# Shaping a minibinder against an ABC transporter ATP-binding protein

The target is an ABC transporter ATP-binding protein from Nitrososphaerota, possibly a single domain of it.

Target sequence: MDIPKVHYIVLLGFLEILDDLGGKSDVAGIASKQGLELDDLLPILESGEMLDLIQVTAGDVSITEQGHLFIVASPKVQKKMLRDIVINLDTFKKLVDLIKRSEKGRISKDEVLEFVSNQDVATQSPDGDSSNEFDWIVEWGRQALILNYDANEESISIRQR

Starting binder: MEELKKKIREKLKEIYGKESLENAELEYESLFKVVEDPEFAEKYKKFFETYLRVLERKLKAMQ

Predicted structure:
Amino acid sequence: MDIPKVHYIVLLGFLEILDDLGGKSDVAGIASKQGLELDDLLPILESGEMLDLIQVTAGDVSITEQGHLFIVASPKVQKKMLRDIVINLDTFKKLVDLIKRSEKGRISKDEVLEFVSNQDVATQSPDGDSSNEFDWIVEWGRQALILNYDANEESISIRQR
Amino acid sequence: MEELKKKIREKLKEIYGKESLENAELEYESLFKVVEDPEFAEKYKKFFETYLRVLERKLKAMQ
Repeated sequence: MDIPKVHYIVLLGFLEILDDLGGKSDVAGIASKQGLELDDLLPILESGEMLDLIQVTAGDVSITEQGHLFIVASPKVQKKMLRDIVINLDTFKKLVDLIKRSEKGRISKDEVLEFVSNQDVATQSPDGDSSNEFDWIVEWGRQALILNYDANEESISIRQR
Repeated sequence: MEELKKKIREKLKEIYGKESLENAELEYESLFKVVEDPEFAEKYKKFFETYLRVLERKLKAMQ
């Protein structure tokens, strides 16, 4: 299931730090300098590679051409790039289709969690804590200007742009 | 951590808020979610201190 499992600001911050270092760094070195364990970096690295913003090779992390264009872009262009990247993730393609086919153009948290459950049983949390996937979908859908979230109903709809 | 959060918010507003206050507010939301958990706030403290320095350099270069 293609969902970035890192807070957007953490991934954005990591890209800016990596670019400031010249666009390439040793993974262990950058973790140590930031006071992070390697396990704390894994969600950042996985999400950055998923979005094609970074590449990890043999213990080194480097910013991709797309990653560099992303961080130097104007804020408006940067959000457009993010929208184009995230909406083309398989999970978001299918989720947007589900919302569009819904009766009211809106689906509940329970419907989202059922959707997540149907995507890949092997990625289900053993402790039944799939609500984390809902939170990631909401964050990335909102950051990429794809989704609206109604906190009172705990429901999502397509953002009109 | 509160002081650091406020400084980062100010820099994000200066960099991103000129084109869209909404976009700057979305980044604030993501920052808030990290810092509201005390374990994550402490874990990411050095990371955000470095990020603040990078944002300061970026803003200066835009002038």

All structures and effects described here come from prediction, and none has been measured.

## The loop and the third helix

The first candidate is E19V, in a binder loop where the glutamate rests on target P75 and K76 and hydrogen-bonds to the K76 backbone. Bearing E19V, the binder is predicted to bind about as strongly as the starting design, which remains the baseline. Valine keeps only the P75 contact, so the hydrogen bond seems dispensable.

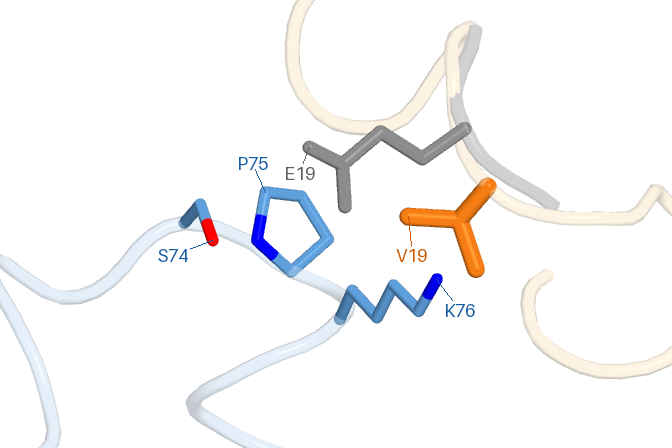
E19V beside target S74, P75 and K76, with the old side chain gray, the new one orange and target residues blue. Dashes in these pictures mark polar contacts in a single prediction; some don't hold up in repeat predictions, and the text doesn't count them.

K43Y replaces a third-helix lysine that lies against target D40 and forms a salt bridge with it. For this variant, the modelled binding is far worse. Tyrosine only grazes target G35, L36 and D40, and a neutral ring is probably a poor substitute for the charge pair.

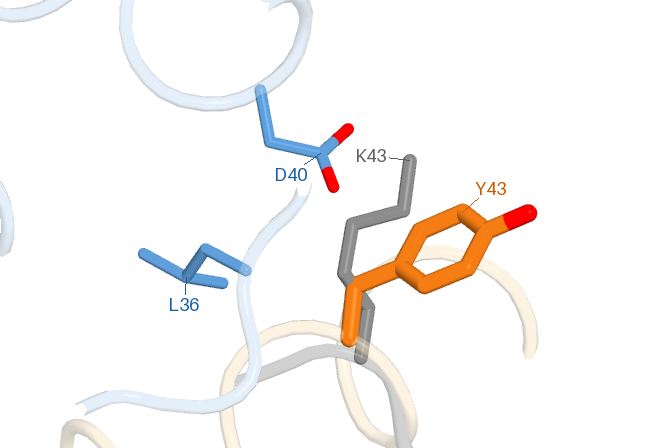
K43Y with target L36 and D40.

Further along that helix, R57K changes the arginine paired with target D20. The replacement leaves the binder essentially no more or less sticky in the prediction. Lysine makes the same salt bridge, suggesting that either positive side chain will do.

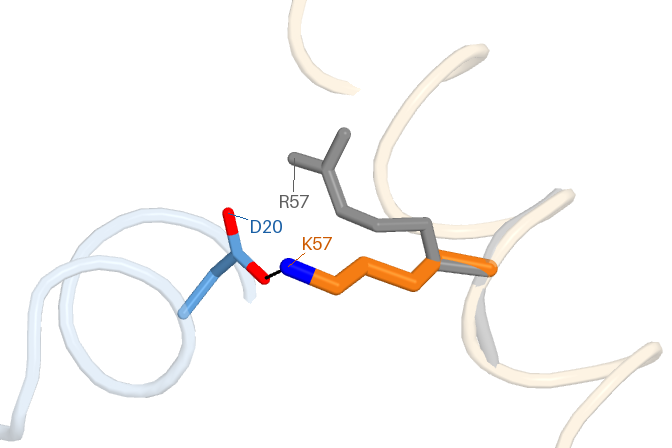
R57K with target D20.

Next door, K58M removes a lysine that lies along target E16, pairs with its charge and hydrogen-bonds to the target's I71 backbone. This variant is predicted to be a much weaker binder than the baseline. Methionine touches target P75 instead, and several binder contacts around P75, K76 and K79 disappear. It has roughly the reach of lysine but lacks the amino group, which likely anchors this end of the helix.

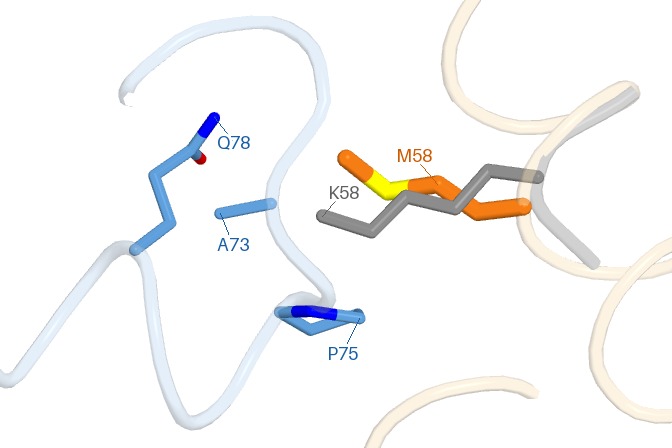
K58M with target A73, P75 and Q78, the old binder laid onto the new pose.

E19D shortens the loop glutamate that meets target P75 and K76. Once it is introduced, the computed binding is neither tighter nor weaker to speak of. Aspartate touches both residues without the hydrogen bond, which again looks optional.

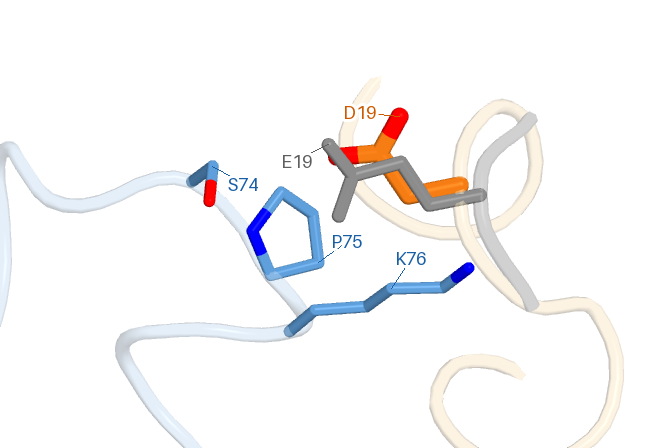
E19D with target S74, P75 and K76.

Y51F takes the hydroxyl off a binder ring that lies across target I9, G13 and E16. Bearing Y51F, the binder has about the same predicted strength. Phenylalanine keeps all three contacts, so the ring probably does the work.

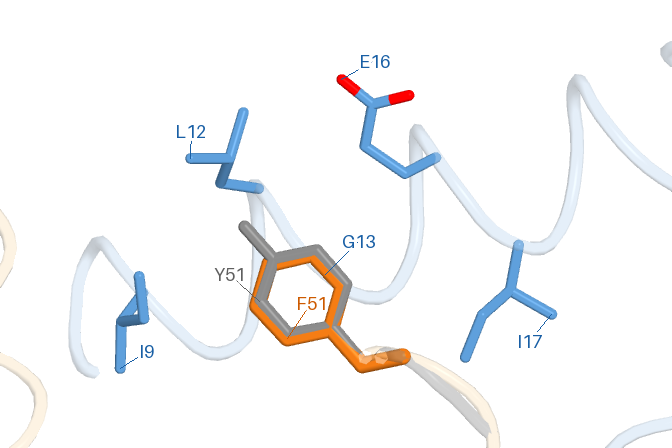
Y51F with target I9, L12, G13, E16 and I17.

## The second helix and the hydrophobic center

In the binder's second helix, L26D replaces a leucine that leans on target R142 and Q143 and hydrogen-bonds to Q143 through its backbone. For this variant, the interface is expected to bind no differently. Aspartate only brushes R142, but the backbone of binder E27 picks up a bond to Q143, and binder Y16 gains bonds to target E16 and I71. These may offset what is lost.

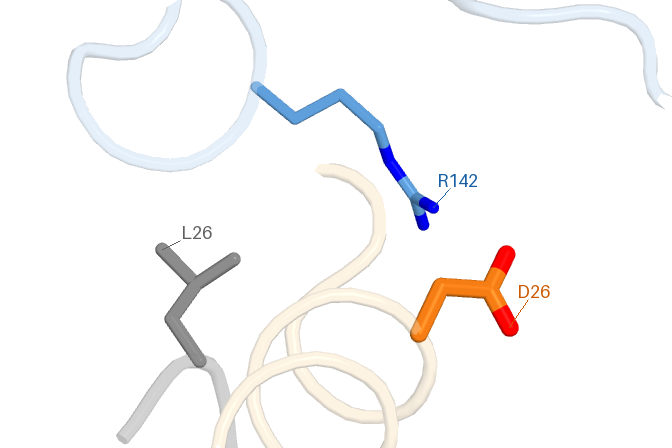
L26D with target R142, the old binder laid onto the new pose.

The next candidate combines L26D with K43N, altering both the leucine on target R142 and Q143 and the lysine on target D40. Together they render the binder less sticky in the model. D26 again skims R142, while N43 has only a faint contact with target G35. Since L26D alone is tolerated, the lost D40 salt bridge is the likely cause, as with K43Y.

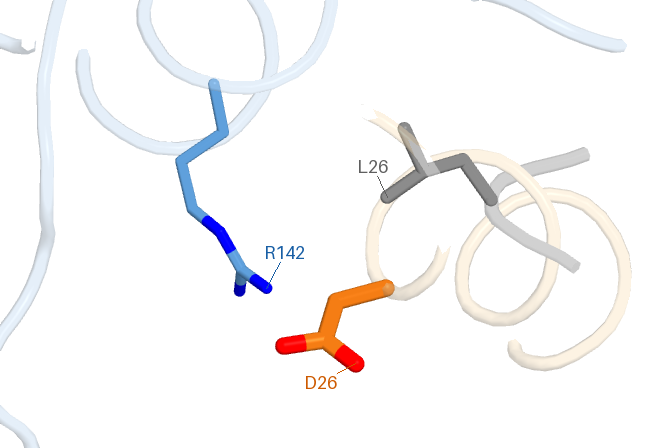
L26D, from the pair with K43N, beside target R142, the old binder laid onto the new pose.

K33R changes a second-helix lysine resting on target H7. The variant is predicted to bind much like the baseline. Arginine keeps that contact and adds none, so the two long side chains appear interchangeable here.

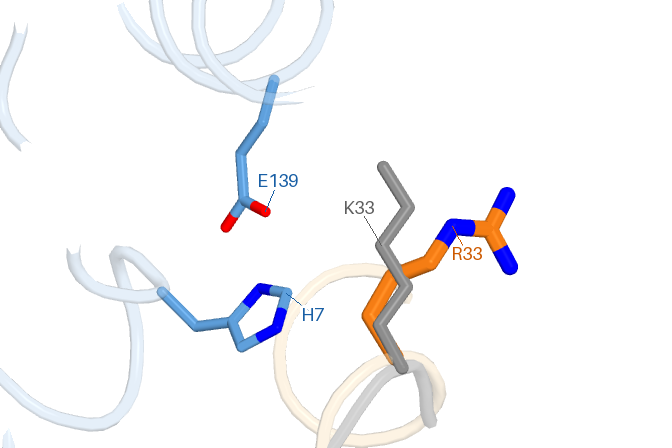
K33R with target H7 and E139.

F47W enlarges the third-helix phenylalanine seated among target V10, G13, F14, I17, Q34 and L36. Once it is introduced, the binder's modelled affinity stays about level. Tryptophan keeps those neighbors and reaches target I44, but the binder shifts, trading some contacts for others near target P75 and K76. This mostly hydrophobic pocket seems to accept a larger ring without rewarding it.

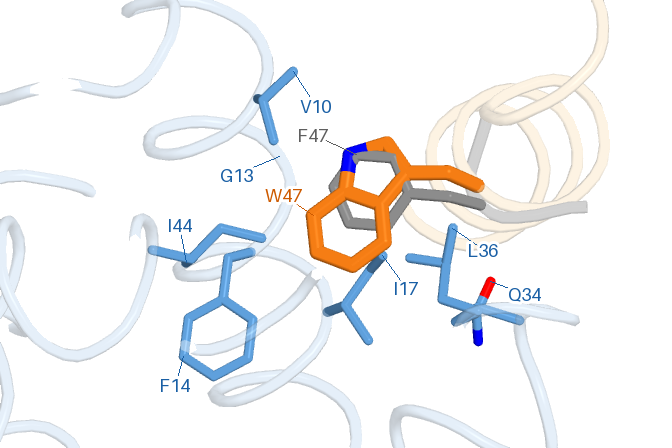
F47W with target V10, G13, F14, I17, Q34, L36 and I44.

L26V and F47M come together, replacing the leucine on target R142 and Q143 and the ring in that pocket. Bearing both, the binder is predicted to bind far less strongly. V26 keeps only R142, and M47 reaches target I44 but loses V10, Q34 and L36. A flexible chain may fill the pocket less well than a ring, though neither replacement is tested alone.

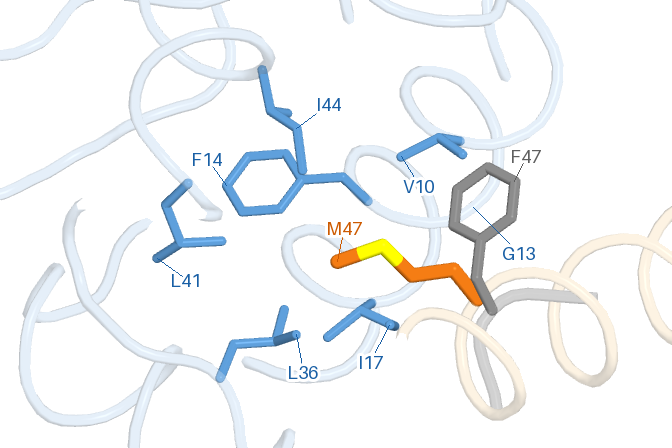
F47M, from the pair with L26V, among target V10, G13, F14, I17, L36, L41 and I44, the old binder laid onto the new pose.

## Around target E16 and D20

Another pair, Y16K and V54M, changes a first-helix tyrosine on target P75 and a third-helix valine against target E16, I17 and D20. For this variant, computed binding is far worse. The binder's K16 has no lasting contact, and M54 retains only E16. Losing the ring on the proline, losing the compact fit of valine, or both could be responsible.

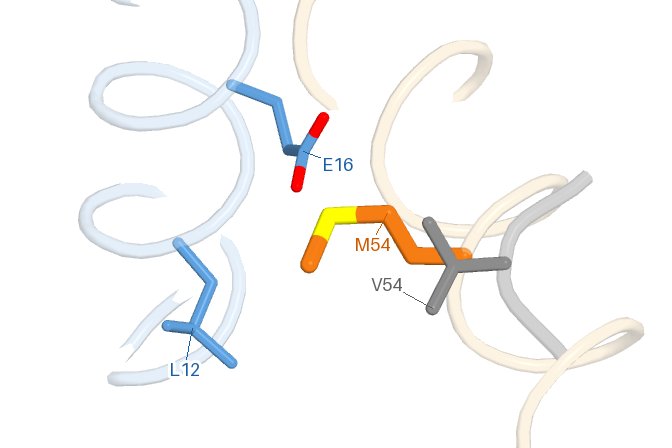
V54M, from the pair with Y16K, beside target L12 and E16, the old binder laid onto the new pose.

R57M returns to the arginine that pairs with target D20. It renders the binder far less sticky in the prediction. Methionine finds no stable partner, and distant contacts with target P75, K76 and K79 also go. Since lysine is tolerated here, positive charge appears to be what matters.

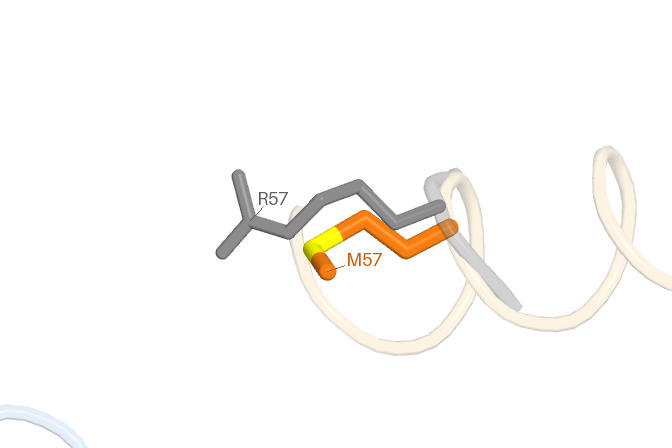
R57M, the old binder laid onto the new pose, with no target residue close enough to draw.

## Around target K76 and K79

E27T shortens a second-helix glutamate that touches target Y8 and I9 and forms a salt bridge with target K79. This variant is predicted to be a stronger binder, and it becomes the baseline. Threonine keeps only Y8, so the contacts do not explain the gain. Perhaps a small, neutral side chain sits more comfortably beside the ring.

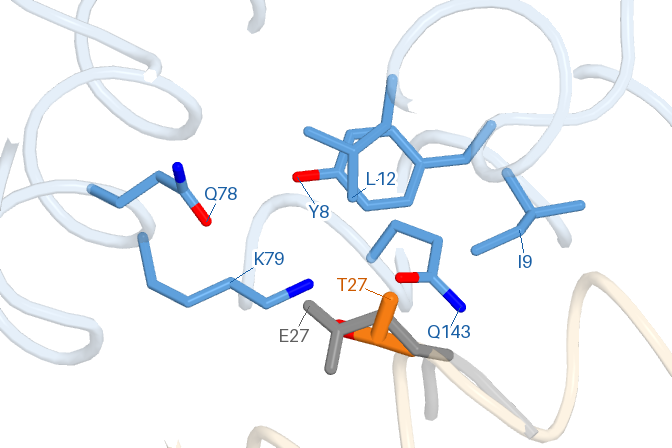
E27T with target Y8, I9, L12, Q78, K79 and Q143.

On that background, N23D puts a charge on the binder asparagine lying against target K79. Once it is introduced, expected affinity hardly moves, and the baseline stands. Aspartate still touches K79 but forms no salt bridge, possibly for lack of reach.

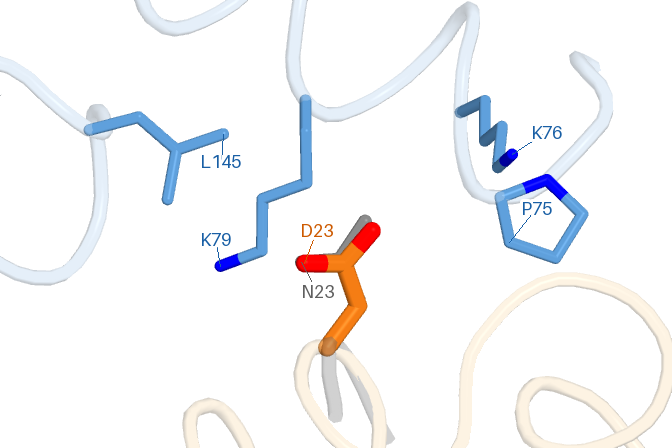
N23D with target P75, K76, K79 and L145.

S20G and N23E change a loop serine with no consistent target contact and that same asparagine on K79. Bearing both, the binder is predicted to bind more strongly, and the pair joins E27T in the baseline. G20 grazes target P75, while E23 lies against P75 and K79 and forms a salt bridge with target K76. Glutamate's extra length may supply what aspartate could not, and glycine may ease the turn, but their contributions cannot be separated.

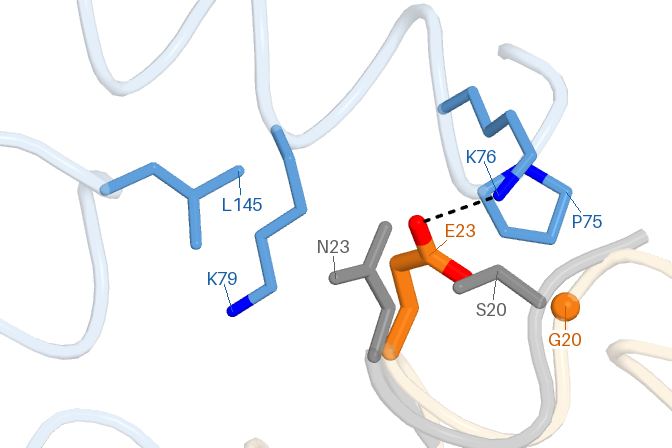
N23E and S20G with target P75, K76, K79 and L145.

## The first helix and the central pocket

K5A trims a first-helix lysine that has no regular contact with the target. For this variant, the interface is computed to bind better, and K5A is carried forward. Alanine makes no contact either, but elsewhere binder A24 settles on target P75 and binder T27 hydrogen-bonds to target K79, while a few other contacts lapse. The effect looks indirect, perhaps through alanine's preference for helices.

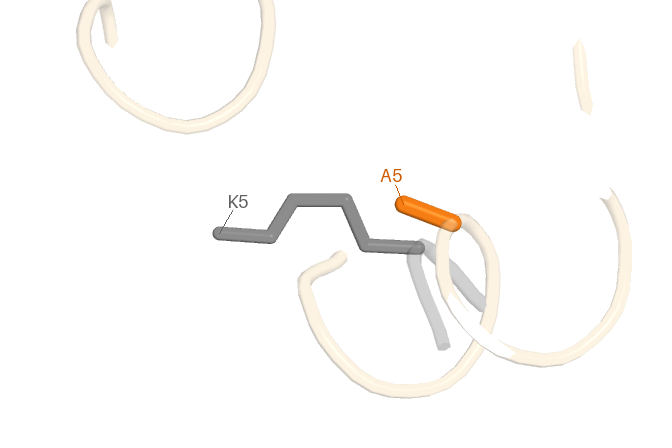
K5A, with no target residue close enough to draw.

L31F and F47Q replace the binder leucine on target I9 and the ring among target V10, G13, F14, I17 and Q34. Together they render the binder less sticky in the model, so neither is kept. F31 still touches I9. Q47 hydrogen-bonds to Q34 and the V10 backbone but gives up G13, F14 and I17. Those bonds may not repay the lost hydrophobic packing, although L31F could also contribute.

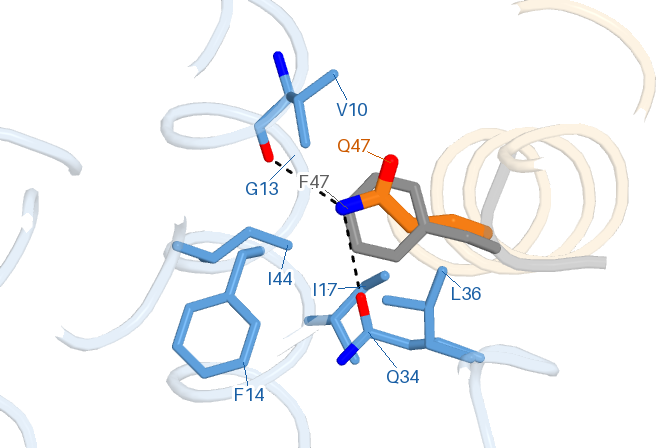
F47Q, from the pair with L31F, among target V10, G13, F14, I17, Q34, L36 and I44.

## What this target wants

The best design carries K5A, S20G, N23E and E27T. Its modelled interface is confident, and it is predicted to bind far better than the starting design.

Final binder: MEELAKKIREKLKEIYGKEGLEEAELTYESLFKVVEDPEFAEKYKKFFETYLRVLERKLKAMQ

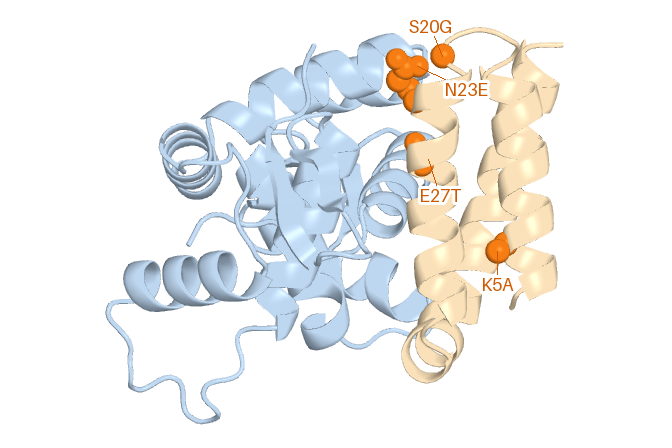
The final complex, target pale blue and binder pale orange, with side chains that differ from the start as orange spheres.

The predictions favor a hydrophobic center with charge pairs around it. In the center, binder position 47 does best with an aromatic ring in the pocket by target V10, F14 and I17, and position 51 accepts tyrosine or phenylalanine across target I9 and G13. Binder V54 and Y16 are worth keeping, though they are only tested together.

Around that center, the predictions favor positive side chains at binder positions 43, 57 and 58, facing target D40, D20 and E16. Near target Y8, K76 and K79, they favor threonine at 27 and glutamate at 23 together with glycine at 20. Alanine at 5 helps from outside the interface, and positions 19, 26 and 33 show some latitude.

Avoid neutral replacements for those three positive residues, and be wary of methionine or glutamine at 47. Every candidate containing such a change is predicted to bind less well.